Interviewer: The target is tropinone reductase 1, from a flowering plant: MERVSSIFHGKLNILVNNAGTAIFKQVEDHTAEDFSFVMATNFESAFHLSQLAHPLLKASGGGTIIFISSIAGSVAGPLLSVYAATKGAMNQVTKNLACEWAKDKIRVVSVAPGLIKTLLSENAKAKNEKELHDGVISRTPLRRLGGPEEISSIVTFLCMPAASYITGQTIHVDGGLTANGFF

The starting design is a 92-residue minibinder: MDVQILISLDILKNFFLISKEDDDGDDEFYVIITATYDGYFYLFDISPHTMIIFRAKDASEIDEDSIIETYDFDEDGIDTPDEVFEFILDNN

Folding the sequences together gives this model.
């Protein structure tokens, strides 16, 4: 990580921490190796890159850091305990970095996607995919999954001057899923 | 995991279009985006005329030796993020 900063151009306007991975297990089945790997990939990389980016963003007169979080950092989902912890940590660090680095004109925002369309298999798993989609869709006010472009568009907007008063927030882009208690 | 690379590539597309539209030689625009795909950690370093792609098994291993491609937007003729995605698929 520290060696990456020597490659950069002495300037940075935007950092998007989008890297992440998940291991799906019941809580009691996660190993220490699972925990270390998921924490290092999702949280530690983003935190360390943000530290390295700070002087570069300052040199540019300010800028924007985006963390790609998840609704899993805000509400519980099955098999996601370690992943969820990393995304919750991102949401909290977003607040801390936004407050500490506001003096340097650096905005820090988390974007928390819901379920986004991925590769849809036409093979023998179509029934299981329908059950997953129906379960999520039935609890989502907009009654659909999101598209990748619906995440990338808000990320792009948050990096523009029009978003200059938005910092320290976690913005859920989930079709209303996490706003819904019992509808 | 595939969702994250799709989101990253679509973000690249947006910033690539913005950079290209505003590039009259005076504006400098520097972006770093990270992604995971197929068990690898990727870092995309975008500057006004260049994109550098880093790939490693771990984020901690990203350095000069992890560079897998450098694009010069002016000379290589790369105009779309789709060409970047095809490169990543071809090299995994």
């Amino acid at each position: 990580m520290e060696r990456v900063s020597s490659i950069f151009h002495g300037k940075l306007n935007i950092l998007v921490n989008n890297a992440g991975t998940a291991i799906f297990k019941q809580v009691e089945d996660h190993t220490a190796e699972d925990f270390s790997f998921v924490m290092a990939t999702n949280f530690e990389s983003a935190f360390h890159l943000s530290q390295l980016a700070h002087p570069l963003l300052k040199a540019s007169g300010g800028g924007t850091i985006i963390f790609i979080s998840s609704i899993a950092g805000s509400v519980a989902g099955p098999l996601l305990s370690v992943y969820a912890a990393t995304k919750g940590a991102m949401n909290q660090v977003t607040k801390n970095l936004a407050c500490e680095w506001a003096k340097d004109k650096i905005r820090v925002v988390s974007v928390a996607p819901g379920l986004i369309k991925t590769l849809l298999s036409e093979n023998a798993k179509a029934k299981n995919e329908k059950e997953l989609h129906d379960g999520v869709i039935s609890r989502t006010p907009l009654r659909r999954l999101g598209g990748p472009e619906e995440i990338s568009s808000i990320v792009t907007f948050l990096c523009m001057p029009a978003a200059s008063y938005i910092t320290g927030q976690t913005i859920h882009v989930d079709g209303g899923l996490t706003a819904n208690g019992f509808f | 995991m595939d969702v994250q690379i799709l989101i990253s590539l679509d973000i690249l597309k947006n910033f690539f279009l913005i950079s290209k539209e505003d590039d009259d030689g005076d504006d400098e625009f520097y972006v770093i985006i990270t992604a995971t795909y197929d068990g690898y950690f990727y870092l995309f370093d975008i500057s006004p005329h260049t994109m550098i792609i880093f790939r490693a098994k771990d984020a901690s291993e990203i350095d000069e030796d992890s560079i897998i491609e450098t694009y010069d937007f002016d000379e290589d003729g790369i105009d779309t993020p789709d060409e970047v995605f095809e490169f990543i698929l071809d090299n995994n």

How does it sit?

Designer: All structures and effects here come from computer prediction, not measurement. The binder's first strand, around Y30 to T34, pairs backbone to backbone with the target's I14 to V16 strand. Its first helix lies against the target's P148 to C159 stretch, while its other strands reach the target's I7, F8, S45 and L49.

Interviewer: What would you anticipate for binding with S8A/F54L?

Designer: A predicted improvement, making this the best design so far. Alanine gives up a hydrogen bond to the target's N18, and leucine only grazes the target's I7, where phenylalanine packed. Meanwhile, binder I67 settles against that isoleucine and binder E64 hydrogen-bonds to target S6. Those gains may outweigh the losses, but neither mutation can be credited alone.

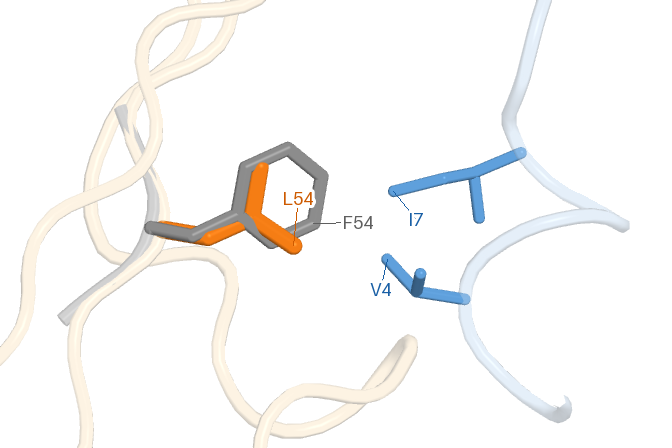
F54L near target V4 and I7, with the old side chain gray, the new one orange and target residues blue. Here and below, any dashes link polar atoms that lie close in one sampled model; only those that persist from model to model count as bonds in the text.

Interviewer: How do you rate E28G/Y30V/I33V on top of that?

Designer: Most likely beneficial, by prediction, so it becomes the best design so far. Glycine drops a loop salt bridge to the target's K11. V30 loses contact with target H9 but keeps the backbone pairing, and V33 still meets target V16. Binder F29 gains target M160. Valine suits strands, which might help, though the contacts don't clearly explain the gain.

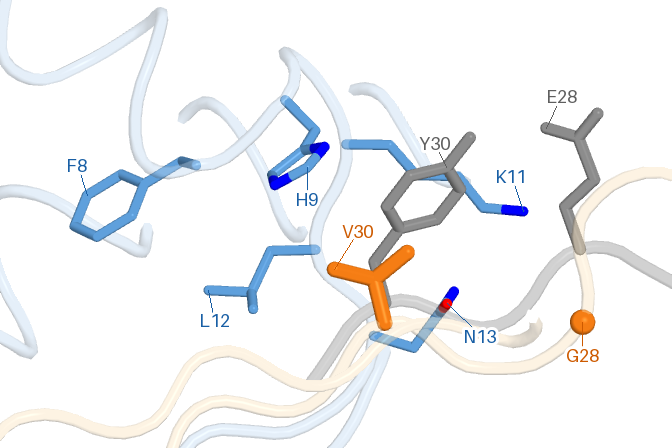
Y30V and E28G beside target H9, K11, L12 and N13.

Interviewer: Is I7Q/F15D better, worse or a tie?

Designer: Far worse in the prediction, so it is dropped. On the binder's helix, glutamine hydrogen-bonds to the target's N18 but leaves P148. Aspartate loses all of phenylalanine's packing on target I14, T156, C159 and M160, and binder F29 loses contacts too. That largely nonpolar patch probably offers a charge little in return for shedding water.

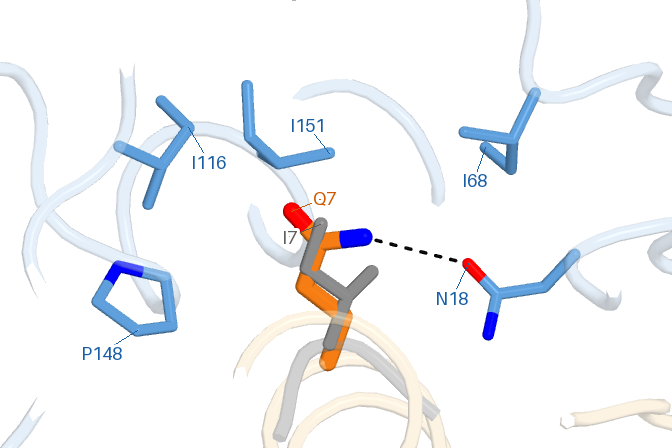
I7Q among target N18, P148 and I151.

Interviewer: Does F29V/A35P make it a weaker binder?

Designer: Yes, it is predicted to be much weaker, and is discarded. V29 leaves the target's M160 and takes on the backbone pairing that binder V30 had, suggesting the strand slips. P35 packs on target A19, but neighbouring binder T34 loses hydrogen bonds. Proline lacks a backbone NH and often distorts strands, so it is a plausible culprit.

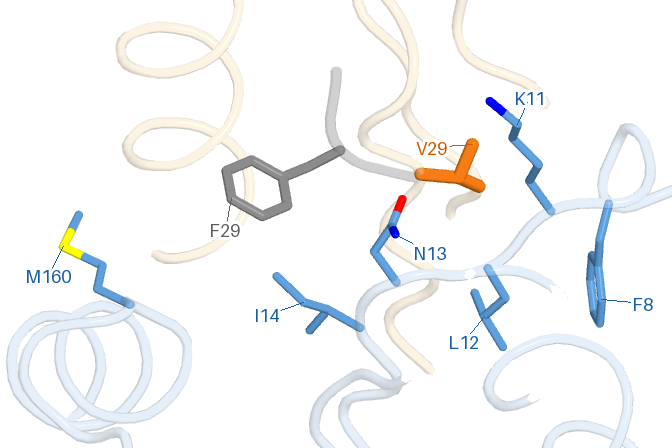
F29V with target K11 to I14 and M160.

Interviewer: Is Q4S/E64K stronger or weaker than the best design so far?

Designer: Neither; modelled binding is equivalent, so nothing changes hands. Serine trades packing on the target's G20 for extra hydrogen bonds to N18. The loop lysine rests on target I7 as glutamate did, suggesting that charge matters little there.

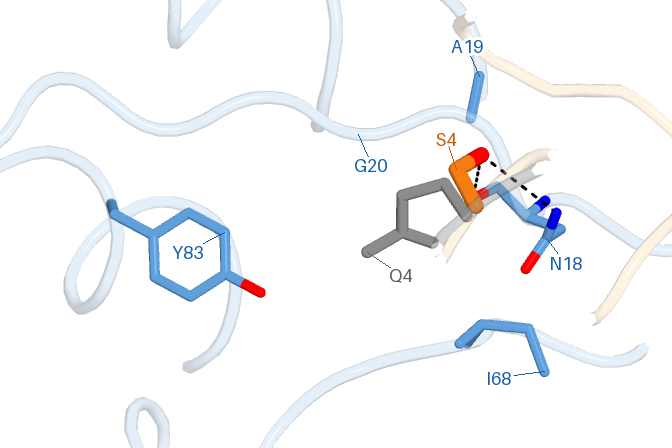
Q4S near target N18, A19 and G20.

Interviewer: What do you expect from D10G/I11T?

Designer: Essentially no predicted change, and it isn't kept. Glycine removes a hydrogen bond to the target's S152, and threonine only brushes target V16, S152 and V155, where isoleucine packed. The contacts don't explain why loosening the middle of the helix costs so little.

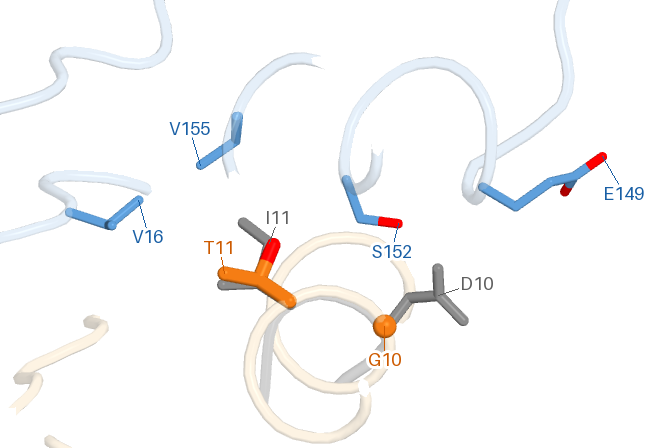
I11T and D10G facing target V16, S152 and V155.

Interviewer: How would you rate V30I/D45A?

Designer: Probably neutral for predicted binding, so it is left aside. I30 keeps the strand pairing and shifts its packing from the target's K11 to F8. A45, on the second strand, also packs on that ring, which aspartate hardly reached. More nonpolar cover there brings no evident benefit.

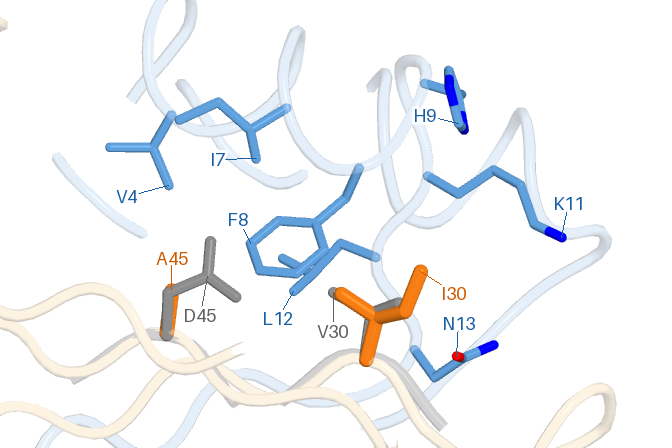
V30I and D45A around target F8, K11 and L12.

Interviewer: Better, worse or a tie for A35I/E64R?

Designer: A computed tie, so the best design so far stands. Isoleucine, like alanine, scarcely meets the target's N18 and A19, so its bulk adds little. Arginine lies on target I7, as glutamate and lysine do, perhaps because all three have a nonpolar stem.

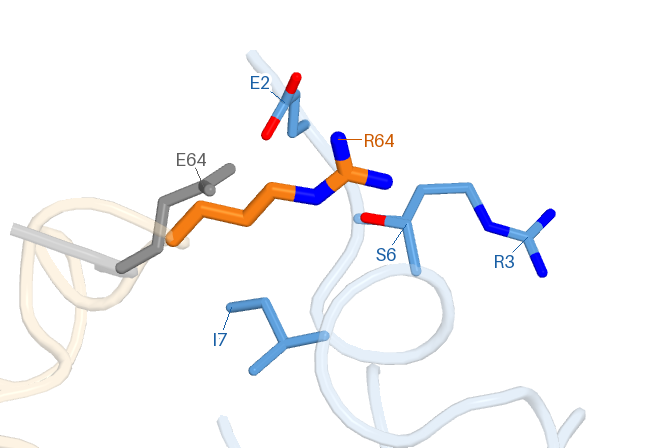
E64R near target R3, S6 and I7.

Interviewer: Does D27L/I32M weaken binding?

Designer: No, predicted binding is unchanged, and it isn't adopted. L27 gives the loop a new contact with the target's P161. M32 retains the backbone pairing and the packing on target F8, L12 and L15, and extends to L49. This site seems to accept either nonpolar shape.

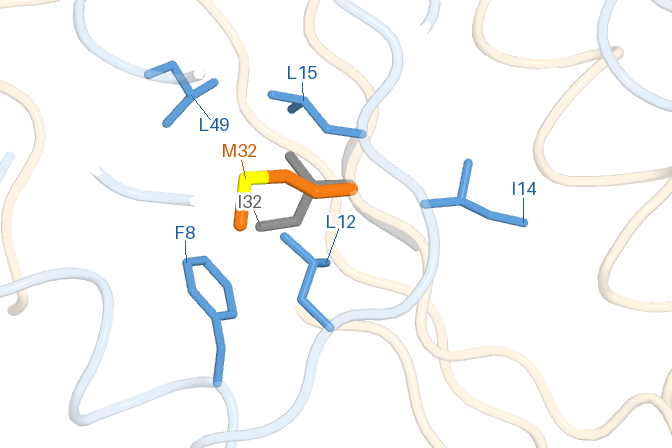
I32M among target F8, L12, L15 and L49.

Interviewer: Which describes M1F/A8Q/A59G, stronger or weaker?

Designer: A far weaker binder, according to the model, so it is rejected. The previously free first position now packs on the target's F24, glutamine hydrogen-bonds to target N18, and glycine mostly loses target S45. Binder Q4 loses its backbone bond to N18, and binder F15 moves from target T156 and M160 toward V16 and V155. The helix appears displaced, perhaps by the added bulk, but no single cause is isolated.

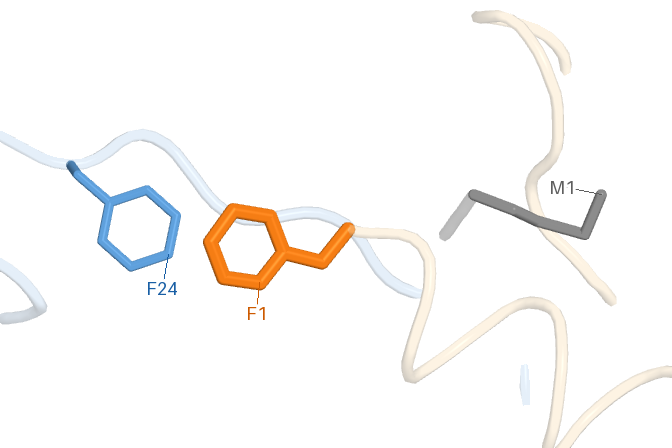
M1F beside target F24, with the old binder overlaid on the new pose.

Interviewer: What outcome do you anticipate for M1A/I7H?

Designer: A predicted decline, so it goes no further. Neither methionine nor alanine has a steady contact at the first position. Histidine keeps the target's P148 but loses I151, and binder L6 comes off P148. Together with the glutamine variant, this suggests position 7 prefers a nonpolar side chain spanning both target residues.

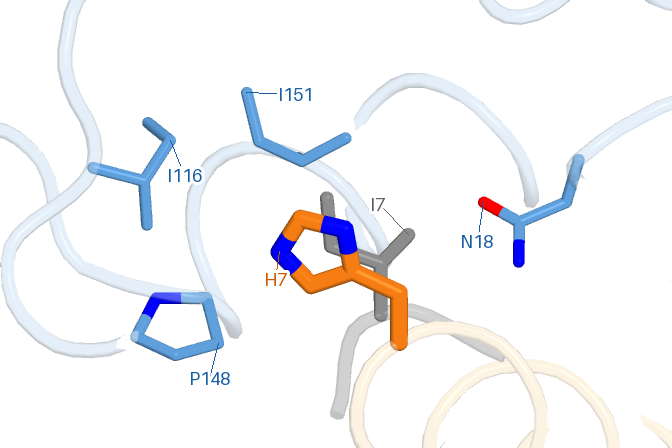
I7H next to target P148 and I151.

Interviewer: Your rating for F15L/I52H?

Designer: Likely neutral, as computed, and not carried forward. Leucine holds the target's I14, T156 and C159, though it loses M160 and binder F29 loses packing. H52, on the third strand, only skims target I7 and H9. Set against the aspartate variant, this suggests position 15 needs nonpolar bulk more than a ring.

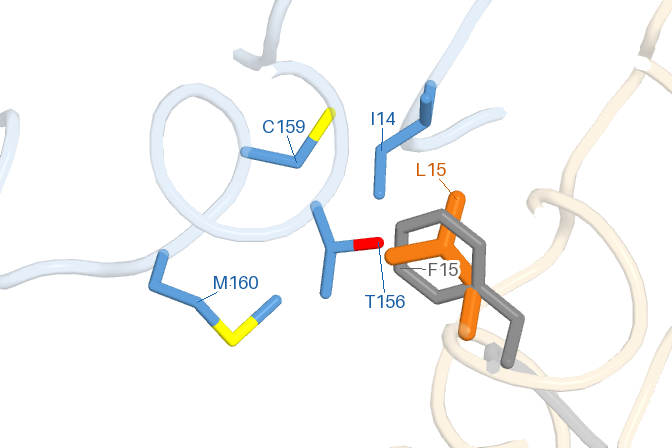
F15L against target I14, T156, C159 and M160.

Interviewer: How would you tag I11V/T34R: better, worse or tie?

Designer: Worse, by a large predicted margin, so it is abandoned. V11 loses the target's V16. Arginine reaches target S45 and L49 but gives up threonine's hydrogen bonds to A19, while binder T36 and F41 lose packing nearby. Since the variant with threonine at 11 ties, I suspect arginine, crowding a spot that suits a short hydroxyl side chain.

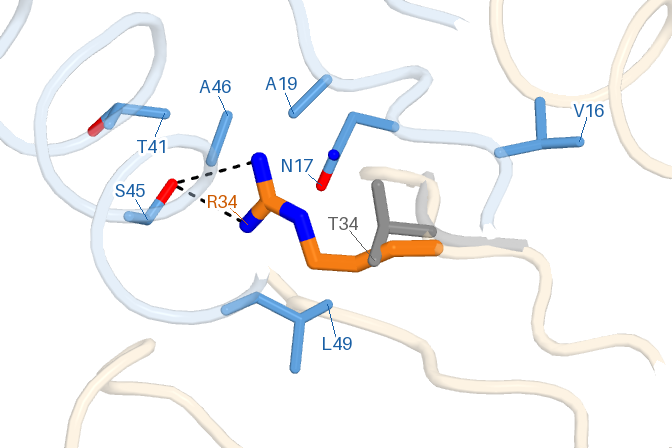
T34R near target V16, A19, S45 and L49.

Interviewer: Is the binder weaker with V33L/F41H/L54I?

Designer: Yes, weaker in the model, so the best design so far remains. L33 still packs on the target's V16 and I54 on its I7. On the second strand, histidine loses phenylalanine's packing on target A19 and S45, and binder F15 also loses target M160. The smaller, more polar ring is the likeliest cause, though the others may contribute.

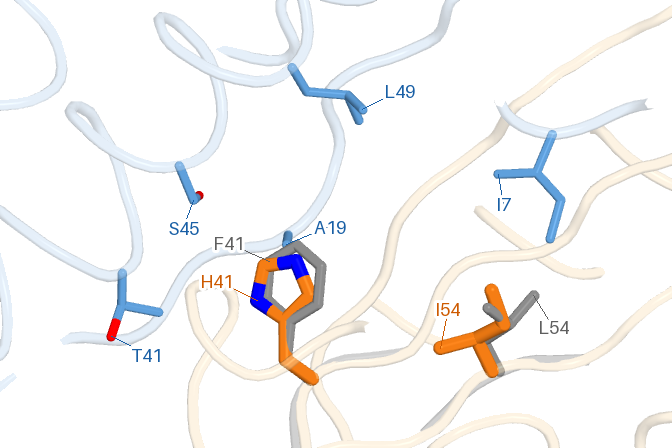
F41H and L54I with target I7, A19, T41 and S45.

Interviewer: Would you call F29Y/V31A stronger or weaker?

Designer: Neither; expected binding is about the same, so it isn't retained. Tyrosine keeps the loop's ring on the target's I14 and M160, and alanine still touches I14 from the strand. Binder F15 loses target T156 and M160 without apparent cost.

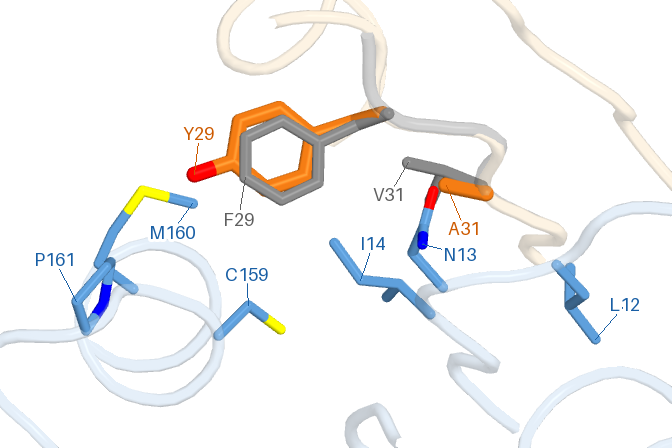
F29Y and V31A near target N13, I14 and M160.

Interviewer: Which design comes out best overall?

Designer: The one carrying S8A/E28G/Y30V/I33V/F54L, predicted to bind better than the start, with a confidently modelled interface: MDVQILIALDILKNFFLISKEDDDGDDGFVVIVTATYDGYFYLFDISPHTMIILRAKDASEIDEDSIIETYDFDEDGIDTPDEVFEFILDNN

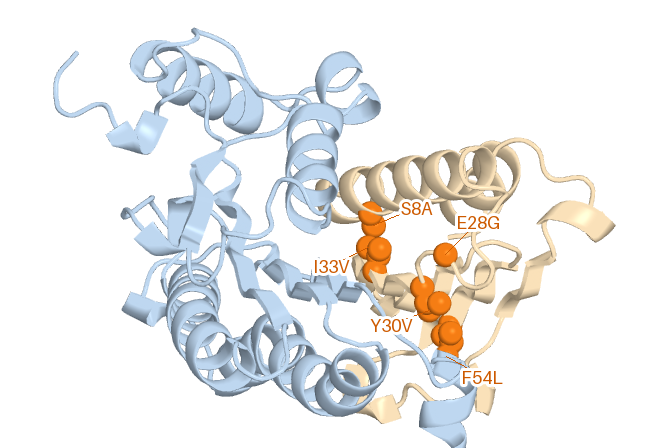
The final complex, with the target pale blue, the binder pale orange and side chains changed from the start as orange spheres.

Interviewer: What does this target want from a binder?

Designer: The predictions favor a well-aligned strand at binder positions 30 to 34, paired with the target's N13 to A19. It does well with valines at 30 and 33, isoleucine or methionine at 32, and threonine at 34 bonding to the target's backbone. On the helix, they favor isoleucine at 7 over target P148 and I151, alanine at 8, and phenylalanine or leucine at 15 by target I14 and C159. An aromatic ring at 29 and phenylalanine at 41 flank the strand, while positions 4, 10, 11 and 64 seem forgiving.

Since the mutations all come in groups, these preferences are inferences. They argue against polar replacements at 7, 15 and 41, a long side chain at 34, proline at 35 and probably added bulk at 1 or 8. New hydrogen bonds don't appear to make up for disturbing the strand pairing or the nonpolar packing.